The target is a YolD-like family protein from Priestia, or possibly one domain of it. Its site is a patch of strands and connecting loops, and the binder is a 124-residue nanobody, numbered sequentially along the chain.

Target: MEQINFILIEALHTNKQVYLTYYKKGQCITEKGFIQFVDFLGNLFVFIDEVFELKNKMRLSELIDVHFT

Starting nanobody: QVQLQESGGGLVQAGGSLRLSCAASEHIPNIYIMGWFRQAPGKEREFVAAIRWIGGTIYYADSVKGRFTISRDNAKRTQYLQMSSLKPEDTAVYYCAAAVSSRYFSSGEREIYWGQGTQVTVSS

This is the structural model for those sequences.
Amino acid sequence: MEQINFILIEALHTNKQVYLTYYKKGQCITEKGFIQFVDFLGNLFVFIDEVFELKNKMRLSELIDVHFT
Amino acid sequence: QVQLQESGGGLVQAGGSLRLSCAASEHIPNIYIMGWFRQAPGKEREFVAAIRWIGGTIYYADSVKGRFTISRDNAKRTQYLQMSSLKPEDTAVYYCAAAVSSRYFSSGEREIYWGQGTQVTVSS
Repeated sequence: MEQINFILIEALHTNKQVYLTYYKKGQCITEKGFIQFVDFLGNLFVFIDEVFELKNKMRLSELIDVHFT
Repeated sequence: QVQLQESGGGLVQAGGSLRLSCAASEHIPNIYIMGWFRQAPGKEREFVAAIRWIGGTIYYADSVKGRFTISRDNAKRTQYLQMSSLKPEDTAVYYCAAAVSSRYFSSGEREIYWGQGTQVTVSS
């Protein structure tokens, strides 16, 4: 299990805030949020961003890093 | 100094349309989402619409779905809110908001920037 996968599962179960860094259209983006759902087989996770509190569906293959705040 | 510049508010009759714009200063770094909130007198500020700067994912509050359209022009660092089929209940001050991508190490950066607001008034 990759370190990212371990942190995603822990964040999902603890509902603790994380920094997410992901790659989108040639740019690295870091934002804060909460992990709401993870599907490793479907290459998918959902997080709720801190600022707008919106659900964001994202591919696991786009995720570069995750850390607890 | 103005960091987010809203424009396009005004007075309009019910059923009418308005287009709001919000331009972000070049001094705001690493915007990843822009959007609109509104606040009517005596009410709490509520979410209206947002657009992710990269990728273009769009979100609407249920109360405006089908009537409002958000868009962006990344080259001009500007978001737009096209408001159609306006109702008296849409009367509010509309605030532009921009969320900034954070780094791993906190540098004291602001996470969100707000505009000064633009009044939209819909008469019956």

All structures here were modelled, and every verdict on binding is a prediction from those models, not a measurement. Each step made swaps in the parent, the best nanobody up to that point.

## Step 1: position 102

The first swap was S to G at position 102 in CDR3. The serine had packed on target Y19 and made a backbone hydrogen bond with target T30. Once glycine was adopted, the binder was predicted to bind more tightly, and this became the parent. The backbone bond survived, and binder R103 now packed on target Y19 and H67. Glycine's flexibility may have let its neighbour settle there.

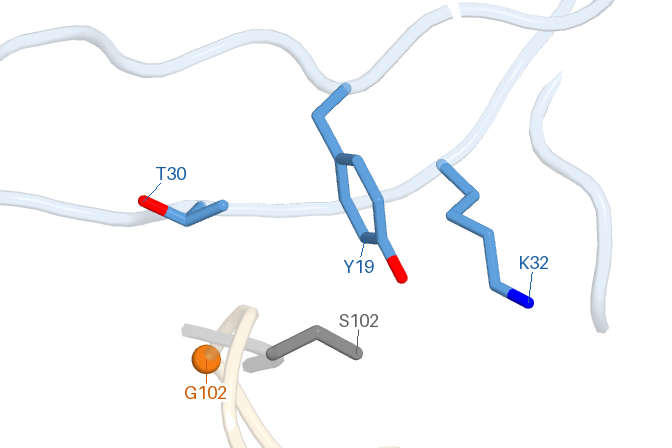
S to G at 102 near Y19, T30 and K32, with the old side chain gray, the new residue orange and target residues blue. Throughout, dashed lines are the polar contacts of just the one model drawn; the text goes by what most predictions agree on, which may be fewer bonds.

## Step 2: positions 33, 55 and 102

Next came I to L at position 33, G to K at 55 and G to I at 102. These had respectively packed on target F52, grazed K25 and bonded to the T30 backbone. With all three in place, predicted binding fell sharply. No reliable pose emerged, leaving the cause unclear.

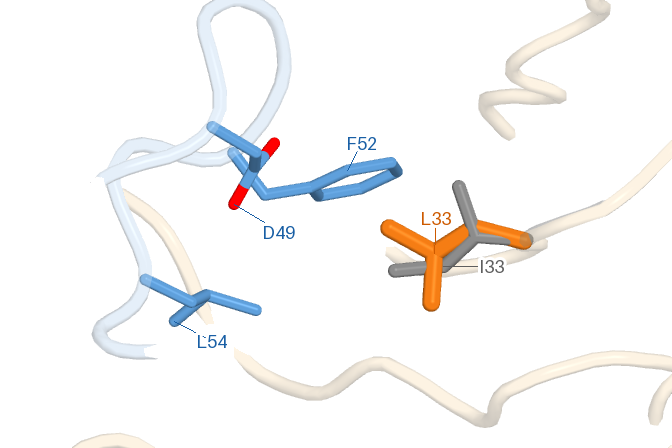
I to L at 33, overlaid on the parent's pose, near target D49, F52 and L54.

## Step 3: positions 33 and 110

This step paired I to T at position 33, which packed on target F52, with R to Y at 110, which had no steady contact. Introduced together, they improved the predicted affinity, and both were kept. In a shifted pose, binder T33 still met target F52, while Y110 bonded to the target's T30 backbone and packed on E31 and V51. Binder Y32 gained hydrogen bonds to target Y22 and E31. The new ring plausibly filled unused space, though the threonine may share the credit.

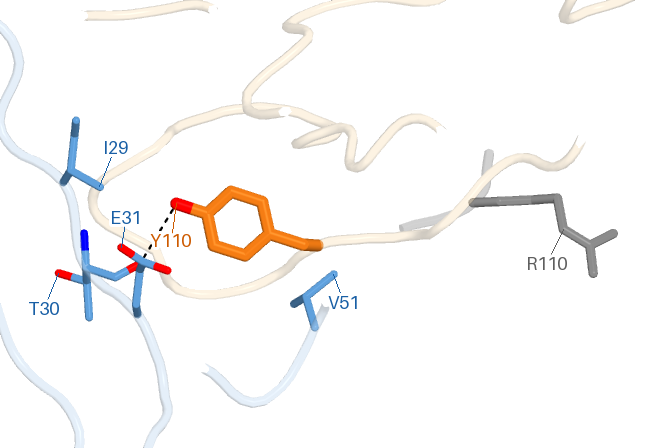
R to Y at 110, with the old binder overlaid on the new pose, near target I29, T30, E31 and V51.

## Step 4: position 32

The swap was Y to R at position 32 in CDR1, where tyrosine bonded to target Y22 and E31 and packed on I29 and E31. Once arginine was adopted, the binder was predicted to bind more loosely. R32 bonded only to the target's T30 backbone, and binder Y110 traded that partner for target E50. In this parent, the exchange apparently did not repay the lost ring contacts.

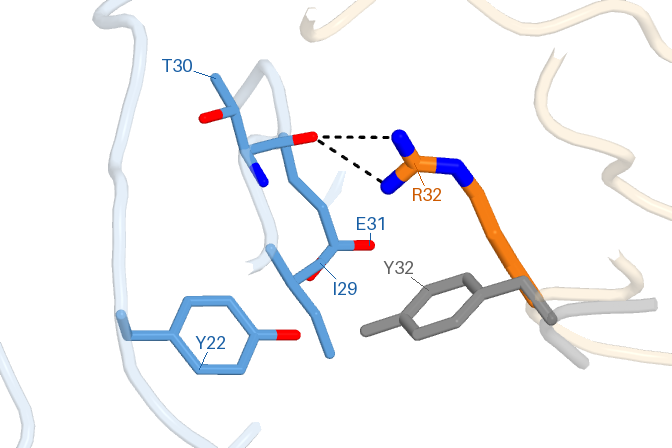
Y to R at 32 beside target Y22, I29, T30 and E31.

## Step 5: positions 32 and 102

Y to R at position 32, again replacing the ring against target I29 and E31, came with G to S at 102, by now without a steady contact. With both in place, predicted binding fell. The rearrangement of step 4 recurred, and the serine found no partner to offset it.

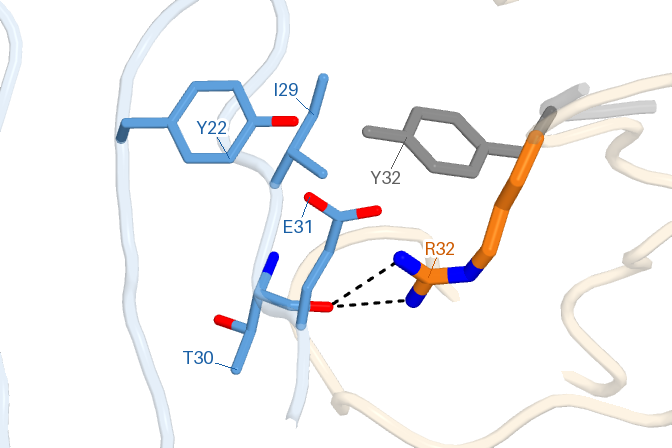
Y to R at 32 near target Y22, I29, T30 and E31.

## Step 6: positions 55 and 110

G to L at position 55, which skimmed target K24 and K25, accompanied Y to H at 110, which touched target T30, E31 and V51. The pair compromised the predicted affinity. The pose moved, and binder L55 packed on target K24, but H110 held nothing steadily. Its smaller, more polar ring may have suited that surface less well.

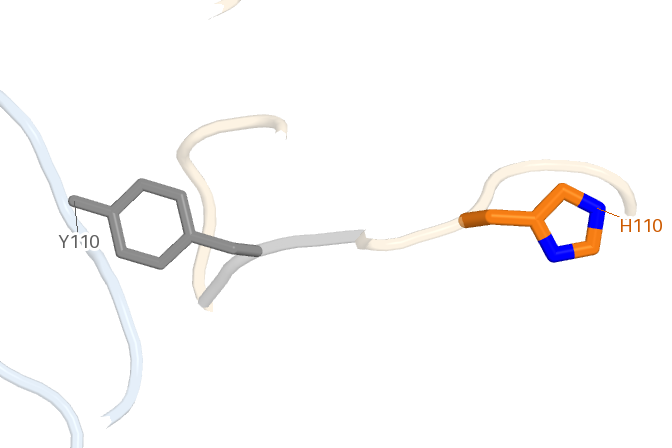
Y to H at 110, with the old binder overlaid on the new pose and no target residue close enough to draw.

## Step 7: positions 32, 52 and 59

The swaps were Y to F at position 32, R to N at 52 and Y to Q at 59. Binder Y32 had bonded to target Y22 and E31, R52 had formed salt bridges with target E31 and D49, and Y59 had touched target L54 and N56. Once these were adopted, the binder was predicted to bind far more loosely. In an altered pose, F32 still packed but lacked the bonding hydroxyl, while N52 and Q59 hardly reached the target. Removing so many polar links probably explains the loss.

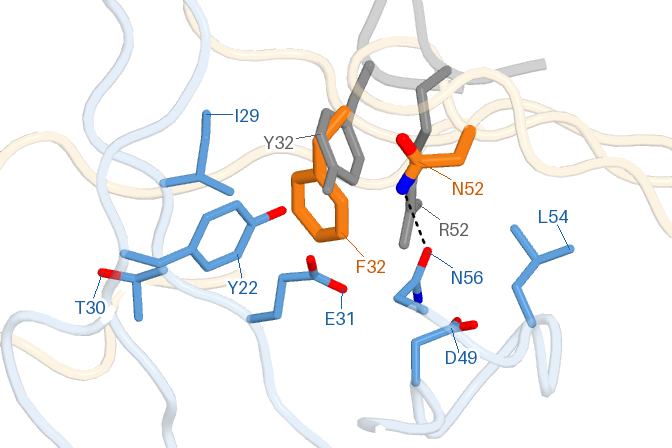
Y to F at 32 and R to N at 52 among target Y22, E31, D49, L54 and N56.

## Step 8: positions 54 and 106

I to V at position 54 came with S to P at 106. The isoleucine had packed on target K24, K25, Q27 and I29, and the serine's backbone had bonded to target C28 and T30. With both in place, predicted binding dropped steeply, and no dependable pose was found. Proline has no backbone NH and valine has less reach, so either could have contributed.

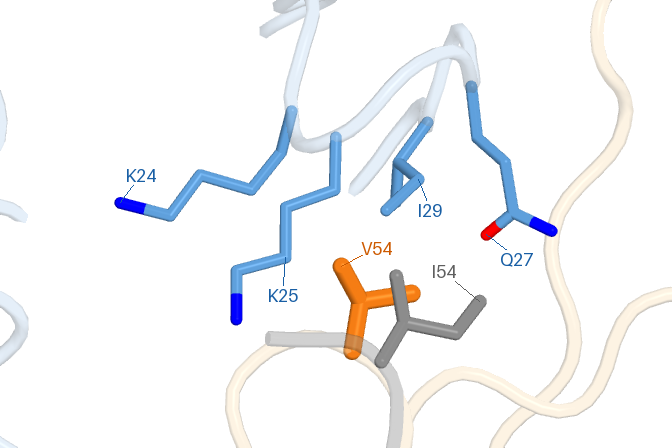
I to V at 54 beside target K24, K25, Q27 and I29.

## Step 9: positions 54, 55 and 112

Here the swaps were I to E at position 54 and G to E at 55, both beside target K24 and K25, and I to Y at 112, which packed on target V51 and F52. They severely compromised the predicted affinity, and the model could not place the binder with confidence. Offering acids to those lysines was apparently not enough.

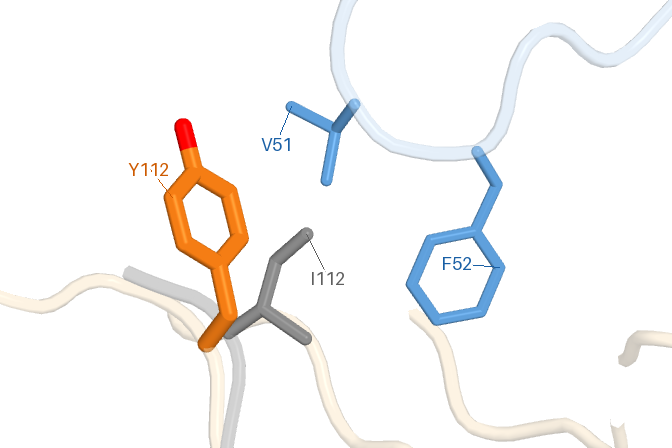
I to Y at 112, overlaid on the parent's pose, near target V51 and F52.

## Step 10: positions 108 and 110

G to K at position 108, which brushed target T30 and K32, joined Y to I at 110, which touched target T30, E31 and V51. Once they were adopted, the binder was predicted to bind much more loosely. The pose shifted and neither new residue held a contact. Losing the tyrosine, or bringing lysine near target K32, may have unsettled CDR3.

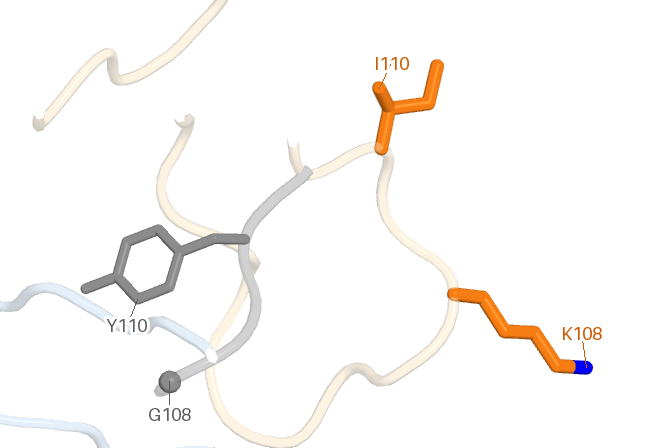
Y to I at 110 and G to K at 108, with the old binder overlaid on the new pose and no target residue close enough to draw.

## Step 11: positions 34, 105 and 110

This step combined M to V at position 34, F to H at 105 and Y to R at 110. The methionine had grazed target F52, the phenylalanine had packed on target Q27 and I29, and the tyrosine on E31 and V51. With these in place, predicted binding plunged. Binder V34 remained marginal, and H105 and R110 lost hold in a changed pose, suggesting that the two larger rings had anchored CDR3.

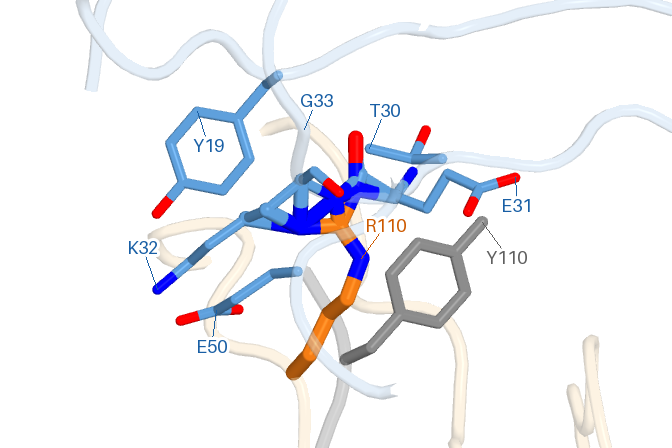
Y to R at 110, with the old binder overlaid on the new pose, near target T30, E31, K32 and E50.

## Step 12: positions 32 and 106

Y to L at position 32, which touched target Y22, I29 and E31, came with S to K at 106, which lay along target C28 and T30. The pair greatly reduced the predicted affinity. The binder moved, L32 packed only on target E31, and K106 had no steady partner. A long side chain may not fit where backbones approach so closely.

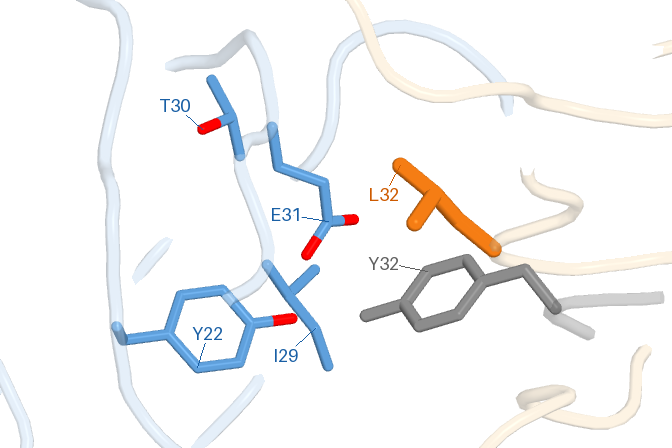
Y to L at 32 beside target Y22, I29, T30 and E31.

## Step 13: positions 32, 55 and 105

The swaps were Y to M at position 32, G to D at 55 and F to V at 105. The old residues had respectively bonded to target Y22 and E31, skimmed K24 and K25, and packed on Q27 and I29. Once these were adopted, the binder was predicted to bind far more loosely. Binder D55 gained a salt bridge with target K24, but M32 only packed and V105 scarcely touched target T30. The losses presumably outweighed one exposed charge pair.

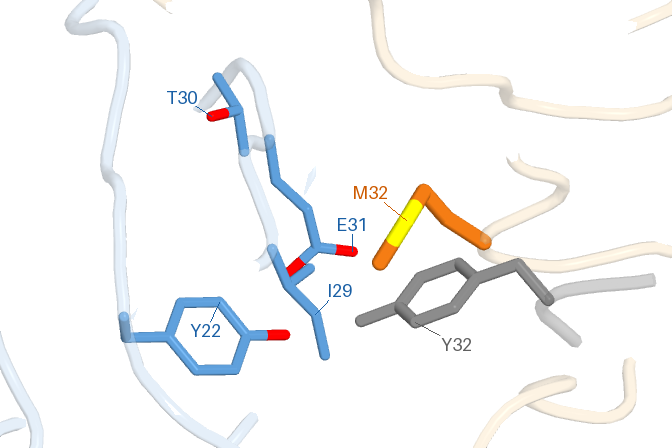
Y to M at 32 beside target Y22, I29, T30 and E31.

## Step 14: positions 54, 105 and 108

I to T at position 54 and F to Y at 105, both resting on target Q27 and I29, came with G to P at 108, which brushed target T30 and K32. With all three in place, predicted binding fell sharply. There was no trustworthy pose from which to apportion blame.

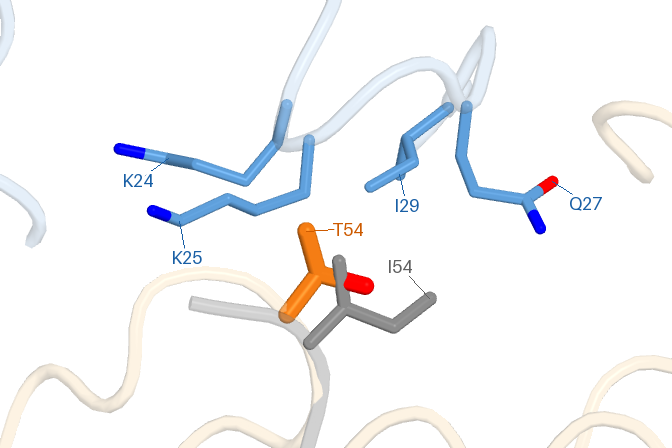
I to T at 54, overlaid on the parent's pose, near target K24, K25, Q27 and I29.

## Step 15: positions 32, 34 and 105

This step combined Y to R at position 32, M to V at 34 and F to Y at 105. The old residues had respectively bonded to target Y22 and E31, grazed F52, and packed on Q27 and I29. Together the swaps improved the predicted affinity, and all were carried forward. As in step 4, binder R32 bonded to target T30 and Y110 to target E50, while V34 and Y105 kept their predecessors' contacts. Since arginine alone had lost ground, one or both companions presumably tipped the balance, though the contacts do not show how.

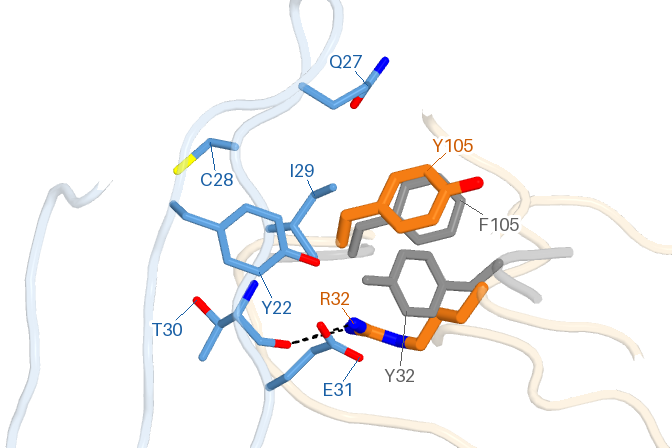
F to Y at 105 and Y to R at 32 beside target Y22, Q27, I29, T30 and E31.

## Step 16: positions 34 and 59

V to Y at position 34, barely in reach of target F52, joined Y to M at 59, which packed on target L54 and bonded to N56. Once they were adopted, the binder was predicted to bind much more loosely. Binder M59 packed on target L54 and K55 without the hydrogen bond, and Y34 gained nothing. The missing bond may have mattered, as may crowding within the nanobody at 34.

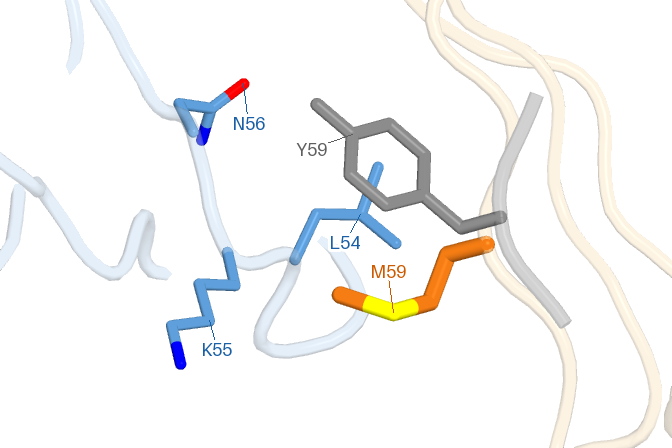
Y to M at 59 beside target L54, K55 and N56.

## Step 17: position 54

The swap was I to G at position 54, which packed on target K24, K25 and I29. With glycine in place, predicted binding dropped steeply. G54 merely grazed target K25, binder Y105 lost target I29, and binder S106 lost target C28. The isoleucine therefore seems to have supported CDR3's contacts as well as making its own.

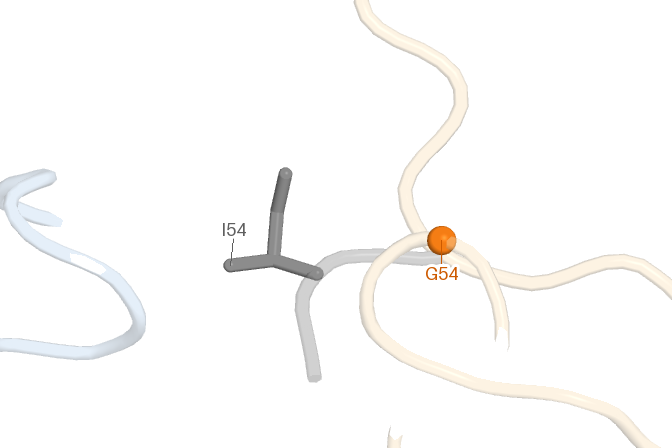
I to G at 54, with the old binder overlaid on the new pose and no target residue close enough to draw.

## Step 18: positions 59 and 110

Y to N at position 59 came with Y to F at 110, where the tyrosines had bonded to target N56 and E50 respectively. The pair severely compromised the predicted affinity. Both positions still packed on the target, but N59 bonded to the target's K55 backbone instead and F110 made no hydrogen bond. One or both hydroxyls probably counted.

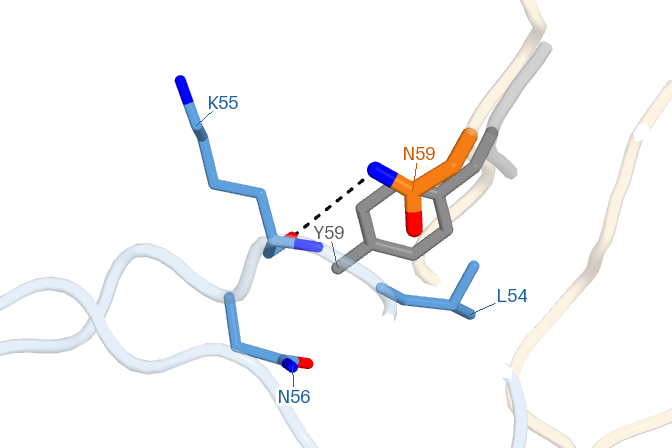
Y to N at 59 beside target L54, K55 and N56.

## The resulting design

The best design came from step 15, with a confidently modelled interface and far better predicted binding than the start. It carried R32, T33, V34, G102, Y105 and Y110.

Final nanobody: QVQLQESGGGLVQAGGSLRLSCAASEHIPNIRTVGWFRQAPGKEREFVAAIRWIGGTIYYADSVKGRFTISRDNAKRTQYLQMSSLKPEDTAVYYCAAAVSGRYYSSGEYEIYWGQGTQVTVSS

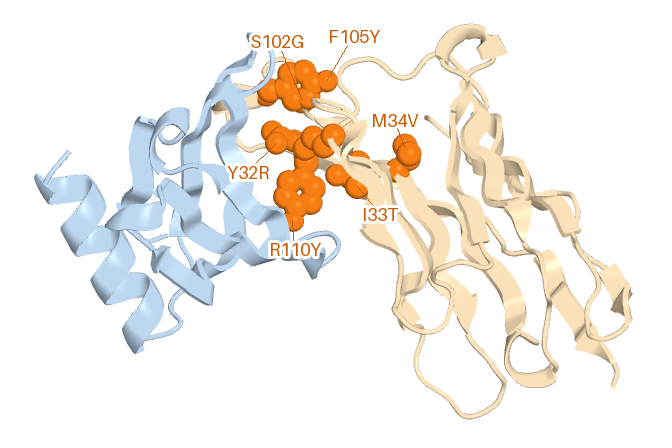
The whole final complex, with the target pale blue, the binder pale orange and side chains that differ from the start as orange spheres.

## What the target wants

The predictions favor covering the target's hydrophobic V51, F52 and L54, here with binder T33, F37, F47, A50, A97 and I112. Along the target strand from Q27 to T30, they favor backbone pairing through a large aromatic at binder position 105 and a small serine at 106, with glycine nearby at 102. Hydrophobic bulk at binder position 54, against target K24, K25 and I29, has the most direct support.

The favored polar links are binder R52 facing target E31 and D49, and tyrosines at 59 and 110, which both pack and bond to target N56 and E50. Arginine at 32 was favored only alongside V34 and Y105. The predictions argue against shrinking 54 and, less directly because those swaps came in groups, against replacing R52, Y59 or Y110, putting proline or lysine at 106 or 108, or trading established packing for a surface charge pair.